# Fitting a helical minibinder to a DUF732 protein

A tyrosine on one helix of the target, a DUF732 domain-containing protein, meets two helices of a 64-residue minibinder at once. Its ring offers a surface to lean on, and its hydroxyl offers a hydrogen bond. All structures and binding outcomes here are computed rather than measured.

Target sequence: MGRRRVASSLAIMLLSVVACSRGESDFSTKDKAFVKTVRQEITASRDMSDGQLIESAKAVCNIAEEEDNFLDVVDRTRPALGFTPSDTSYYVGASIAAYCPENKNIIPGA

Starting binder: MTAKELAKKYGVEEQYKKDKTALKEIKKADSSSSSSSSSEEEEIEEFLHIILHARIYYRLNYNG

In silico complex, binder last:
């Protein structure tokens, strides 16, 4: 009976769970402006918490660093949010403007 | 080229007006004390430009 890689599955589980032990409650002025703007324009986002919207915006920034194409960023973001394509495009643009304006080059003309 | 001119050219003036009004209200509500810096107005304009370009580019590439 060969040797099995049993320990690797435990390491993966520990890596993903512990990230939220910090307990940050203070949202910046930029965070508040982002959330309020999104909720006014995207009705579906009103069911999401402030933290969910901000964490998803940071995920958009990570995707924007991996992709060089705005439409690919939108396509990767849409399933995670469940928004319409138009609402997702707005959300991606707002996320880049708020948290990673250095990635605006994926949006032609911006 | 201003965000207003861009929105007029591509027929998204309604979204531009709503976004501008919302950002001004949020800025006013959050900074009830002294935030009389002109750089905040420039940030709002750059914000609007990025959002409008994202909407326009998506529509043009999705239709074309």
């Amino acid at each position: 009976m060969g040797r099995r890689r049993v320990a690797s599955s435990l390491a993966i589980m520990l890596l993903s769970v512990v990230a939220c032990s910090r307990g940050e409650s203070d949202f910046s002025t930029k965070d508040k402006a982002f959330v309020k703007t999104v909720r006014q324009e995207i009705t579906a986002s009103r069911d999401m918490s402030d933290g969910q919207l901000i964490e998803s915006a940071k995920a958009v920034c990570n995707i924007a660093e991996e992709e060089d194409n705005f439409l690919d960023v939108v396509d990767r973001t849409r399933p995670a949010l469940g928004f319409t394509p138009s609402d997702t495009s707005y959300y991606v643009g707002a996320s880049i403007a708020a948290y990673c304006p250095e990635n605006k080059n994926i949006i032609p003309g911006a | 080229m201003t965000a207003k001119e861009l929105a007029k050219k591509y027929g998204v003036e309604e979204q531009y007006k709503k976004d501008k009004t919302a950002l001004k209200e949020i800025k006013k509500a959050d900074s009830s004390s002294s935030s009389s810096s002109s750089s905040e107005e420039e940030e709002i304009e750059e914000f609007l430009h990025i959002i409008l370009h994202a909407r326009i580019y998506y529509r043009l590439n999705y239709n074309g």

That tyrosine is target Y90. The binder's helix 2 runs along target T29 to E41, while helix 3 crosses target A94 and A97 and reaches F70 and the C-terminal tail. Edits always refer to the binder. Each variant is made from, and judged against, the best design so far, and its edits carry forward only if predicted binding improves.

## Helix 3 and its neighbours

Problem: E25I, R55F and Y58A: keep, cut or indifferent? Binder E25, on helix 2, has no lasting contact. On helix 3, R55 rests on target Y90, and Y58 on target P85 and S89.

Solution: Indifferent; predicted binding is flat. F55 still meets target Y90, while A58 only grazes target S86 and S89. Binder Y62 now reaches target P85, perhaps compensating for the missing ring.

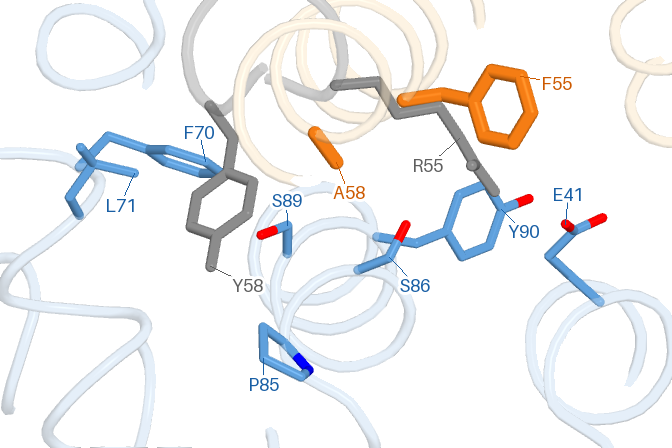
Y58A and R55F, with old side chains in gray, new ones in orange, and target residues including P85, S89 and Y90 in blue. Here and below, any dashes link polar atoms that lie close in one sampled model; the description keeps to bonds found in a majority of the models.

Problem: Do F47N and R55Y improve binding? Binder F47, on helix 3, covers target A97 and A98, and binder R55 touches target Y90.

Solution: No, the prediction is neither better nor worse. N47 touches target A97 and hydrogen-bonds to its backbone, Y55 has no stable partner, and binder I50 gains target P101. The new contacts may offset the lost nonpolar surface.

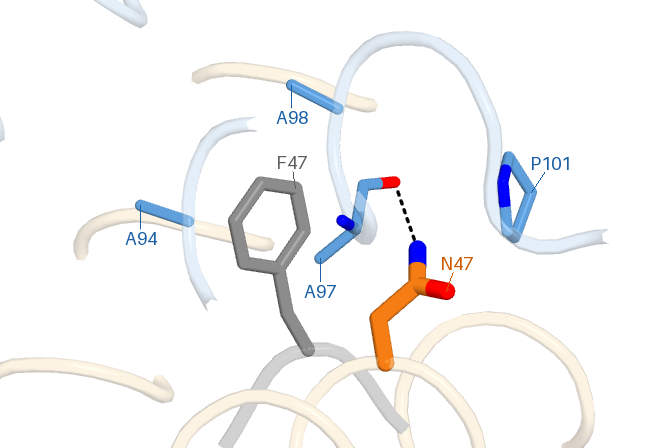
F47N beside target A94, A97, A98 and P101.

Problem: Are E25N and A54L bad news? Binder E25 is free of steady contacts, while A54, on helix 3, sits against target F70 and I107.

Solution: Yes, predicted binding suffers. The variant cannot be placed reliably, so its contacts are unknown. Leucine may be too large for the space alanine occupies, though neither edit is tested alone.

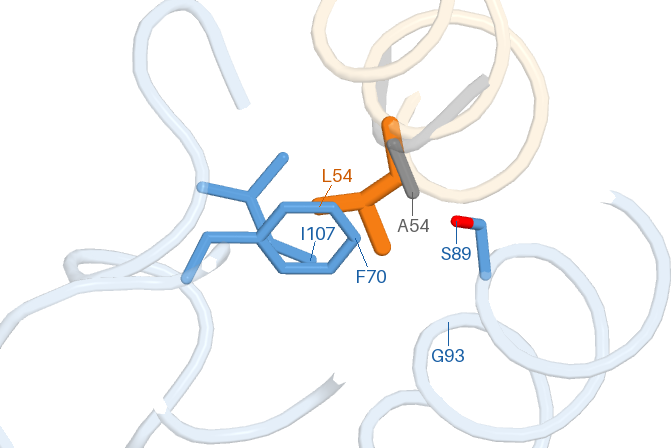
A54L laid onto the earlier design's pose, near target F70, G93 and I107.

Problem: How does a variant with D30L, Y57L and Y58M compare? Binder D30, on helix 2, touches target T29 and K32. On helix 3, Y57 lies against target F70, L71 and P108, and Y58 against target P85 and S89.

Solution: It is predicted to underperform, and its position on the target is uncertain. Removing two neighbouring rings plausibly weakens the packing, but D30L could contribute too.

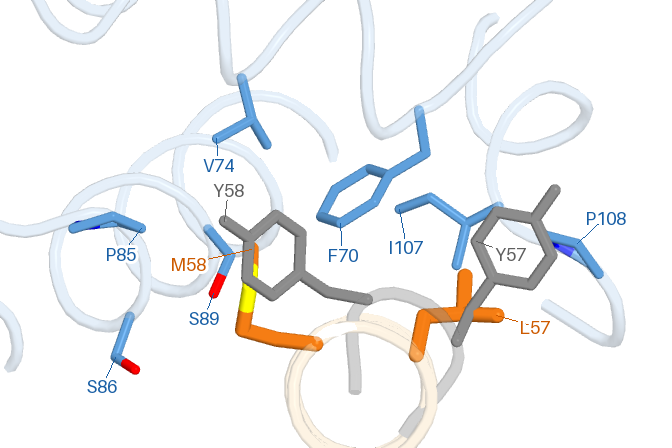
Y58M and Y57L near target F70, P85, S89 and P108.

Problem: Do D19K, E46D and F47Y help or harm? Binder D19, on helix 2, hydrogen-bonds to target Y90 near the like-charged target E41. On helix 3, E46 forms a salt bridge with target K104, and F47 covers target A97 and A98.

Solution: Neither, by the prediction. K19 pairs with target E41, Y47 adds a hydrogen bond to target T37, and binder L23 also reaches that threonine. The shorter D46 loses its salt bridge, so gains and losses may cancel.

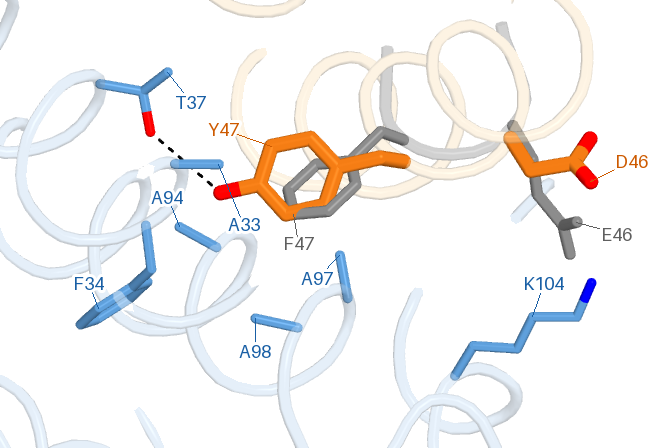
F47Y and E46D with target T37, A97, A98 and K104.

Problem: What is the call on I26T, I50H and H53R? Binder I26, on helix 2, touches target A33 and K36. On helix 3, I50 meets target A97 and K104, while H53 lies along target G109 and A110, hydrogen-bonding to the glycine's backbone.

Solution: Cut; predicted binding worsens, and no dependable arrangement emerges. Making two nonpolar contact residues polar is a plausible cause, but it cannot be separated from H53R.

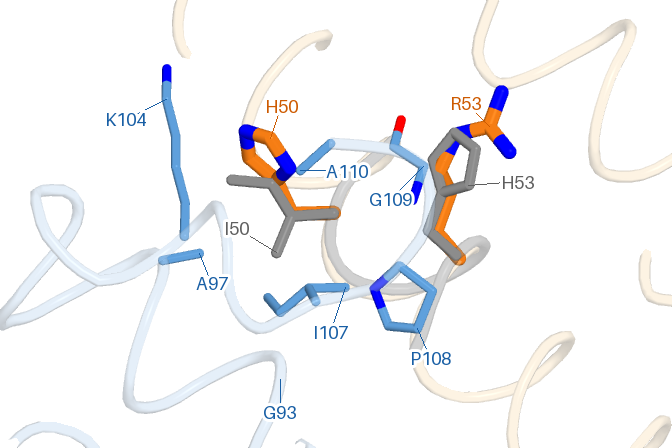
H53R and I50H near target A97, K104, G109 and A110.

Problem: Are A22L, I51E and Y57F an improvement? Binder A22, on helix 2, brushes target Q40. On helix 3, I51 contacts target Y90 and A94, and Y57 contacts target F70, L71 and P108.

Solution: No, computed binding is about the same. L22 reaches target K36, and F57 keeps the tyrosine's partners, suggesting the hydroxyl is dispensable. E51 hydrogen-bonds to target Y90 as binder D19 stops doing so, possibly an even trade.

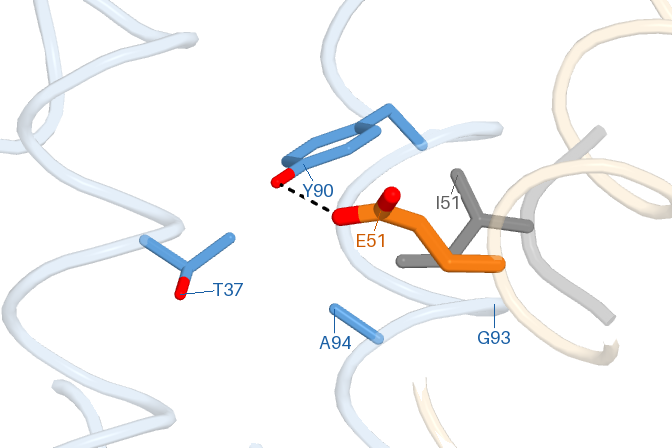
I51E among target T37, Y90, G93 and A94.

Problem: Is H53Q good or bad news? Binder H53 touches target G109 and A110 and hydrogen-bonds to the G109 backbone.

Solution: Good news: predicted binding rises, and Q53 carries forward. Glutamine keeps the same contacts, and binder L23 gains target T37. The flexible amide may suit the tail's backbone better than a rigid ring, although the contacts alone do not establish why.

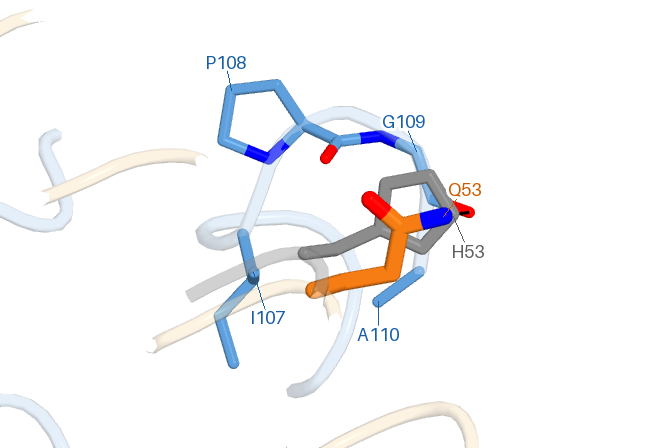
H53Q beside target I107, P108, G109 and A110.

## The helix 2 edge and the face beside it

Problem: How do I26W, I50R and R55K affect the design? Binder I26 now touches target T29, K32, A33 and K36, and binder I50 meets target A97 and K104. Binder R55 leans on target Y90 and pairs with target E41.

Solution: The variant is predicted to underperform by a wide margin, with no trustworthy placement. Tryptophan may crowd the target helix, and R50 would bring positive charge near target K104. No single edit can be blamed.

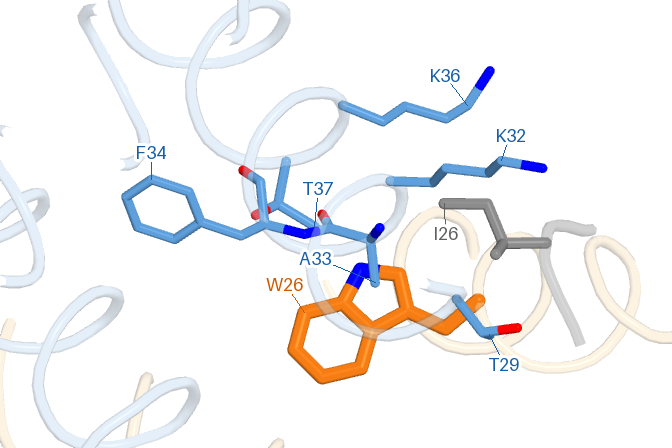
I26W laid onto the earlier design's pose, near target T29, K32, A33 and K36.

Problem: Does D30E help or harm? Binder D30 touches and hydrogen-bonds to target T29.

Solution: Neither, really, in the prediction. E30 makes the same contacts, so this position seems to have room for a longer acid.

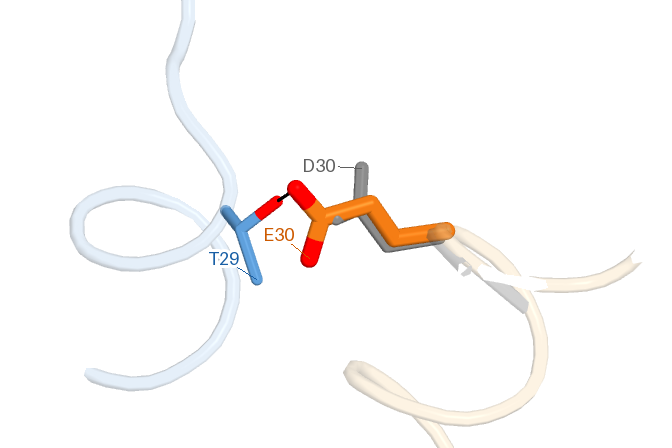
D30E beside target T29.

Problem: K18R, K27Y and Y58F: keep, cut or indifferent? On binder helix 2, K18 skims target Q40 and K27 skims target T29. Binder Y58 contacts target L71, P85, S86 and S89.

Solution: Keep; predicted binding improves, and all three carry forward. R18 forms a salt bridge with target E41, which binder R55 gives up, and a backbone hydrogen bond with target Q40. Y27 settles against target T29, and F58 retains target P85, S86 and S89. Binder D30 also gains a salt bridge with target K32. A better-seated helix 2 may explain the gain, but no edit is isolated.

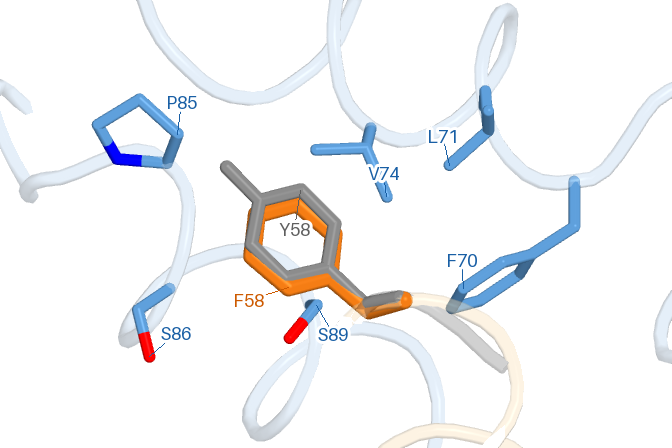
Y58F near target L71, P85, S86 and S89.

Problem: Do R18K, I26V and Y27F improve matters? Binder R18 bonds with target Q40 and E41, binder I26 touches target K32, A33 and K36, and binder Y27 touches target T29.

Solution: No, modelled binding holds level. V26 and F27 keep their predecessors' partners. K18 retains the backbone hydrogen bond but loses the salt bridge, which suggests that bridge is not essential.

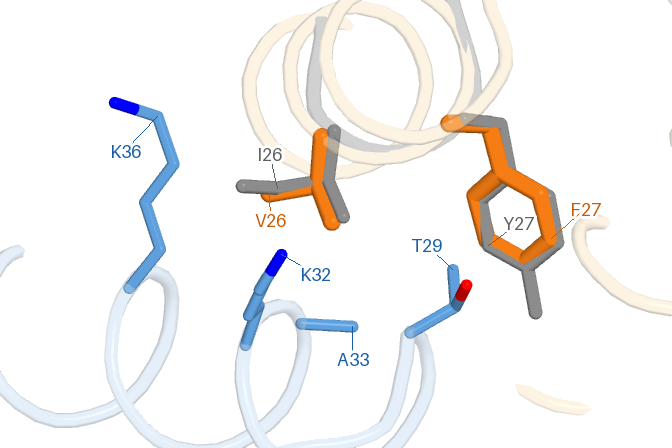
I26V and Y27F with target T29, K32, A33 and K36.

## The alanine-rich centre

Problem: Are I51V and G64Q bad news? Binder I51 lies against target Y90 and A94, while G64, at the binder's end, makes no regular contact.

Solution: No, predicted binding rises, and both carry forward. V51 keeps the same partners and Q64 stays unengaged. Binder F47 shifts from target A98 toward T37 and A94. The smaller valine may let the helix settle, though an effect of Q64 cannot be excluded.

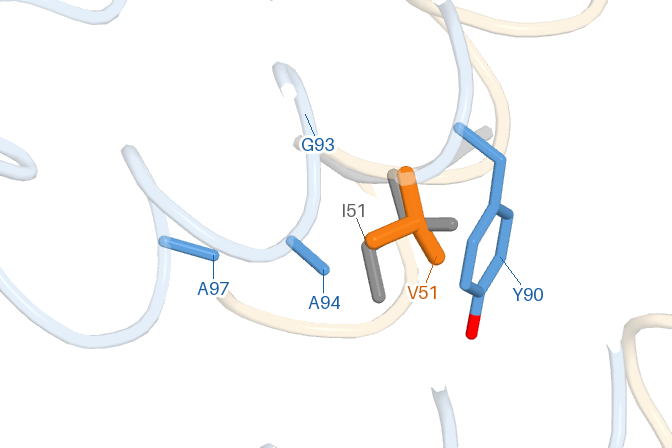
I51V among target Y90, G93, A94 and A97.

Problem: How do V51M and A54V compare with the best design so far? Binder V51 meets target Y90 and A94, and binder A54 meets target F70 and I107.

Solution: Predicted binding is far weaker. Both positions keep their partners and M51 adds target G93, but binder R18 and D19 lose their hydrogen bonds to target Q40, and binder Q15 leaves target Y90. Extra bulk on helix 3 may lever helix 2 out of place.

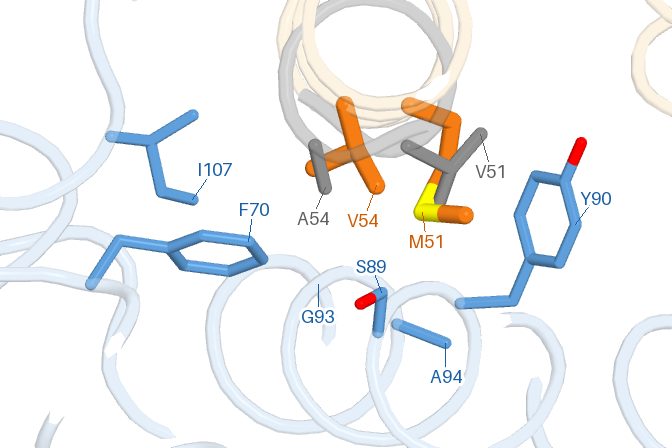
A54V and V51M near target F70, Y90, G93 and I107.

Problem: Do L23F and E46W help or harm? Binder L23, on helix 2, rests on target A33 and T37, and binder E46 pairs with target K104.

Solution: They harm predicted binding. F23 keeps only target A33, while W46 touches target P101 and K104 without a salt bridge. Losing that bridge is tolerated in the E46D variant, so a poor fit of either ring seems the likelier cause.

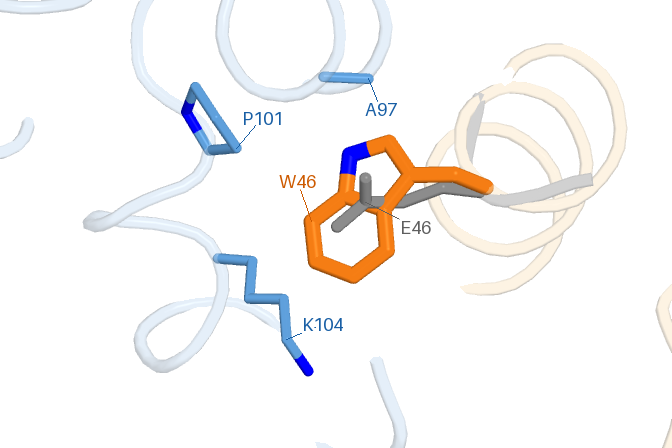
E46W beside target A97, P101 and K104.

Problem: What is the call on L23S alone? The binder's leucine spans target A33 and T37.

Solution: Cut; predicted binding worsens. S23 holds no steady contact, binder R18 and D19 lose their hydrogen bonds to target Q40, and binder A22 leaves target K36. Leucine's nonpolar bulk probably anchors this stretch of helix 2.

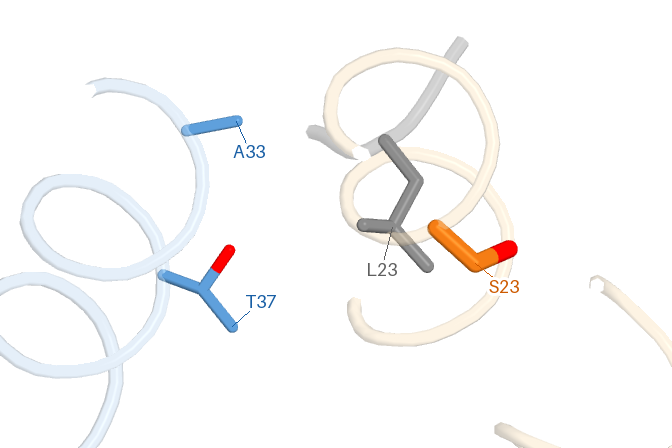
L23S opposite target A33 and T37.

## The rim and outer surface

Problem: Do I26V, S37Q and E41L represent an improvement? Binder I26 touches target K32, A33 and K36. The binder's own S37 and E41, early in helix 3, have no lasting target contact.

Solution: Yes, a predicted improvement, and all three carry forward. V26 keeps the same partners, and Q37 and L41 gain none. The contacts do not explain the result, and I26V also appears in an earlier neutral variant.

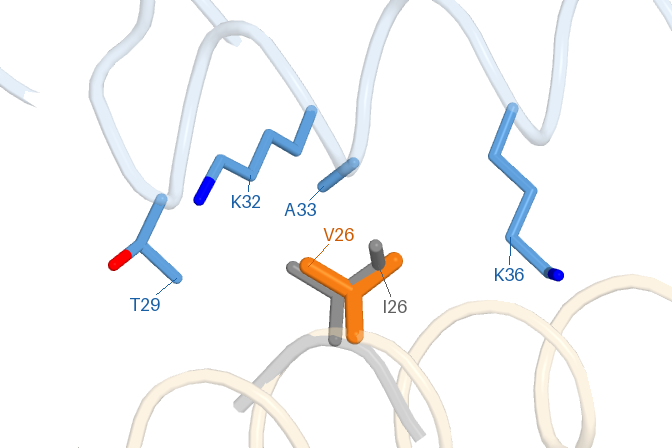
I26V beside target T29, K32, A33 and K36.

Problem: Do K4E, K28E and S32P bring good or bad news? Binder K4 is on helix 1, K28 on helix 2 and S32 in a loop, none in steady contact with the target.

Solution: The predicted news is neutral. The replacements also stay clear of the target, which probably explains why reversing two charges and adding a proline matter little.

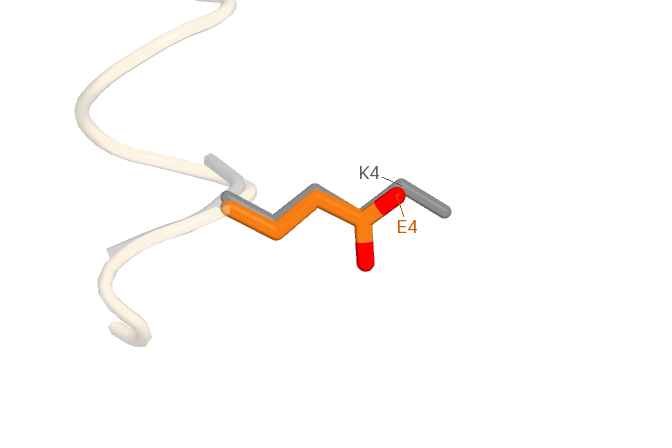
K4E, with no target residue close enough to be drawn.

Problem: How do R18E and D19A affect the design? Binder R18 has a backbone hydrogen bond with target Q40 and a salt bridge with target E41. Binder D19 hydrogen-bonds to target Q40 and Y90.

Solution: The variant is predicted to fall far behind. E18 keeps only the backbone bond, and A19 just brushes target T37, Q40 and Y90. Variants with lysine at either position hold level, so the likely trouble is a new acid near target E41, the loss of a polar side chain at 19, or both.

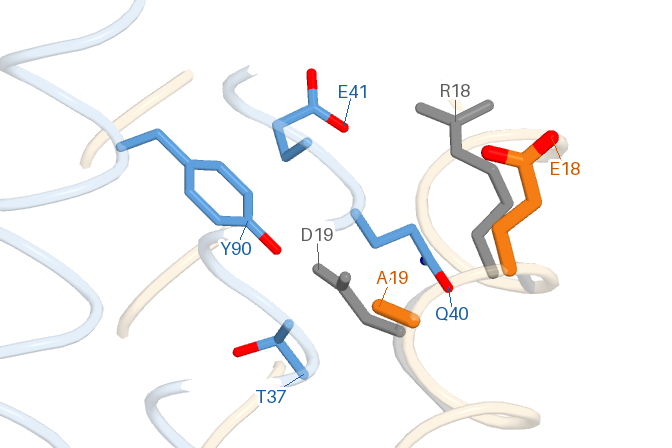
D19A and R18E near target T37, Q40, E41 and Y90.

## The whole interface

The best design overall carries K18R, I26V, K27Y, S37Q, E41L, I51V, H53Q, Y58F and G64Q. It is predicted to bind far better than the start, with a confidently modelled interface.

Final binder: MTAKELAKKYGVEEQYKRDKTALKEVYKADSSSSSSQSSELEEIEEFLHIVLQARIYFRLNYNQ

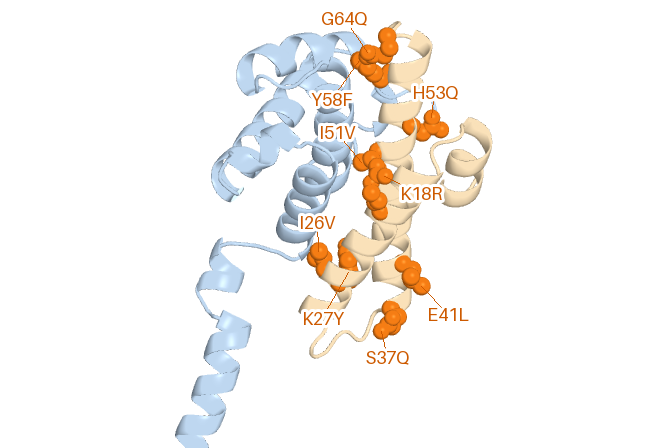
The final complex, with the target in pale blue, the binder in pale orange and side chains that differ from the start as orange spheres.

The predictions favor compact nonpolar side chains across the centre: leucine at binder position 23 against target A33 and T37, valine or isoleucine at 26, isoleucine at 50 over target A97, valine at 51 beside target Y90, and alanine at 54 against target F70 and I107. Among these, only position 23 is tested alone.

Around that centre, they favor glutamine at binder position 53 for the target's G109 backbone, and rings at 57 and 58 near target F70 and P85, although one variant does without the latter. On helix 2, they favor a basic residue at 18, a polar side chain at 19 that reaches target Y90, and a ring at 27 and an acid at 30 beside target T29. Binder positions 47 and 55 appear more forgiving.

The predictions argue against serine at binder position 23. Less certainly, because the edits come in groups, they discourage enlarging 54, placing large rings at 23, 26 or 46, making 50 polar or charged, removing the rings at 57 and 58 together, and combining an acid at 18 with alanine at 19.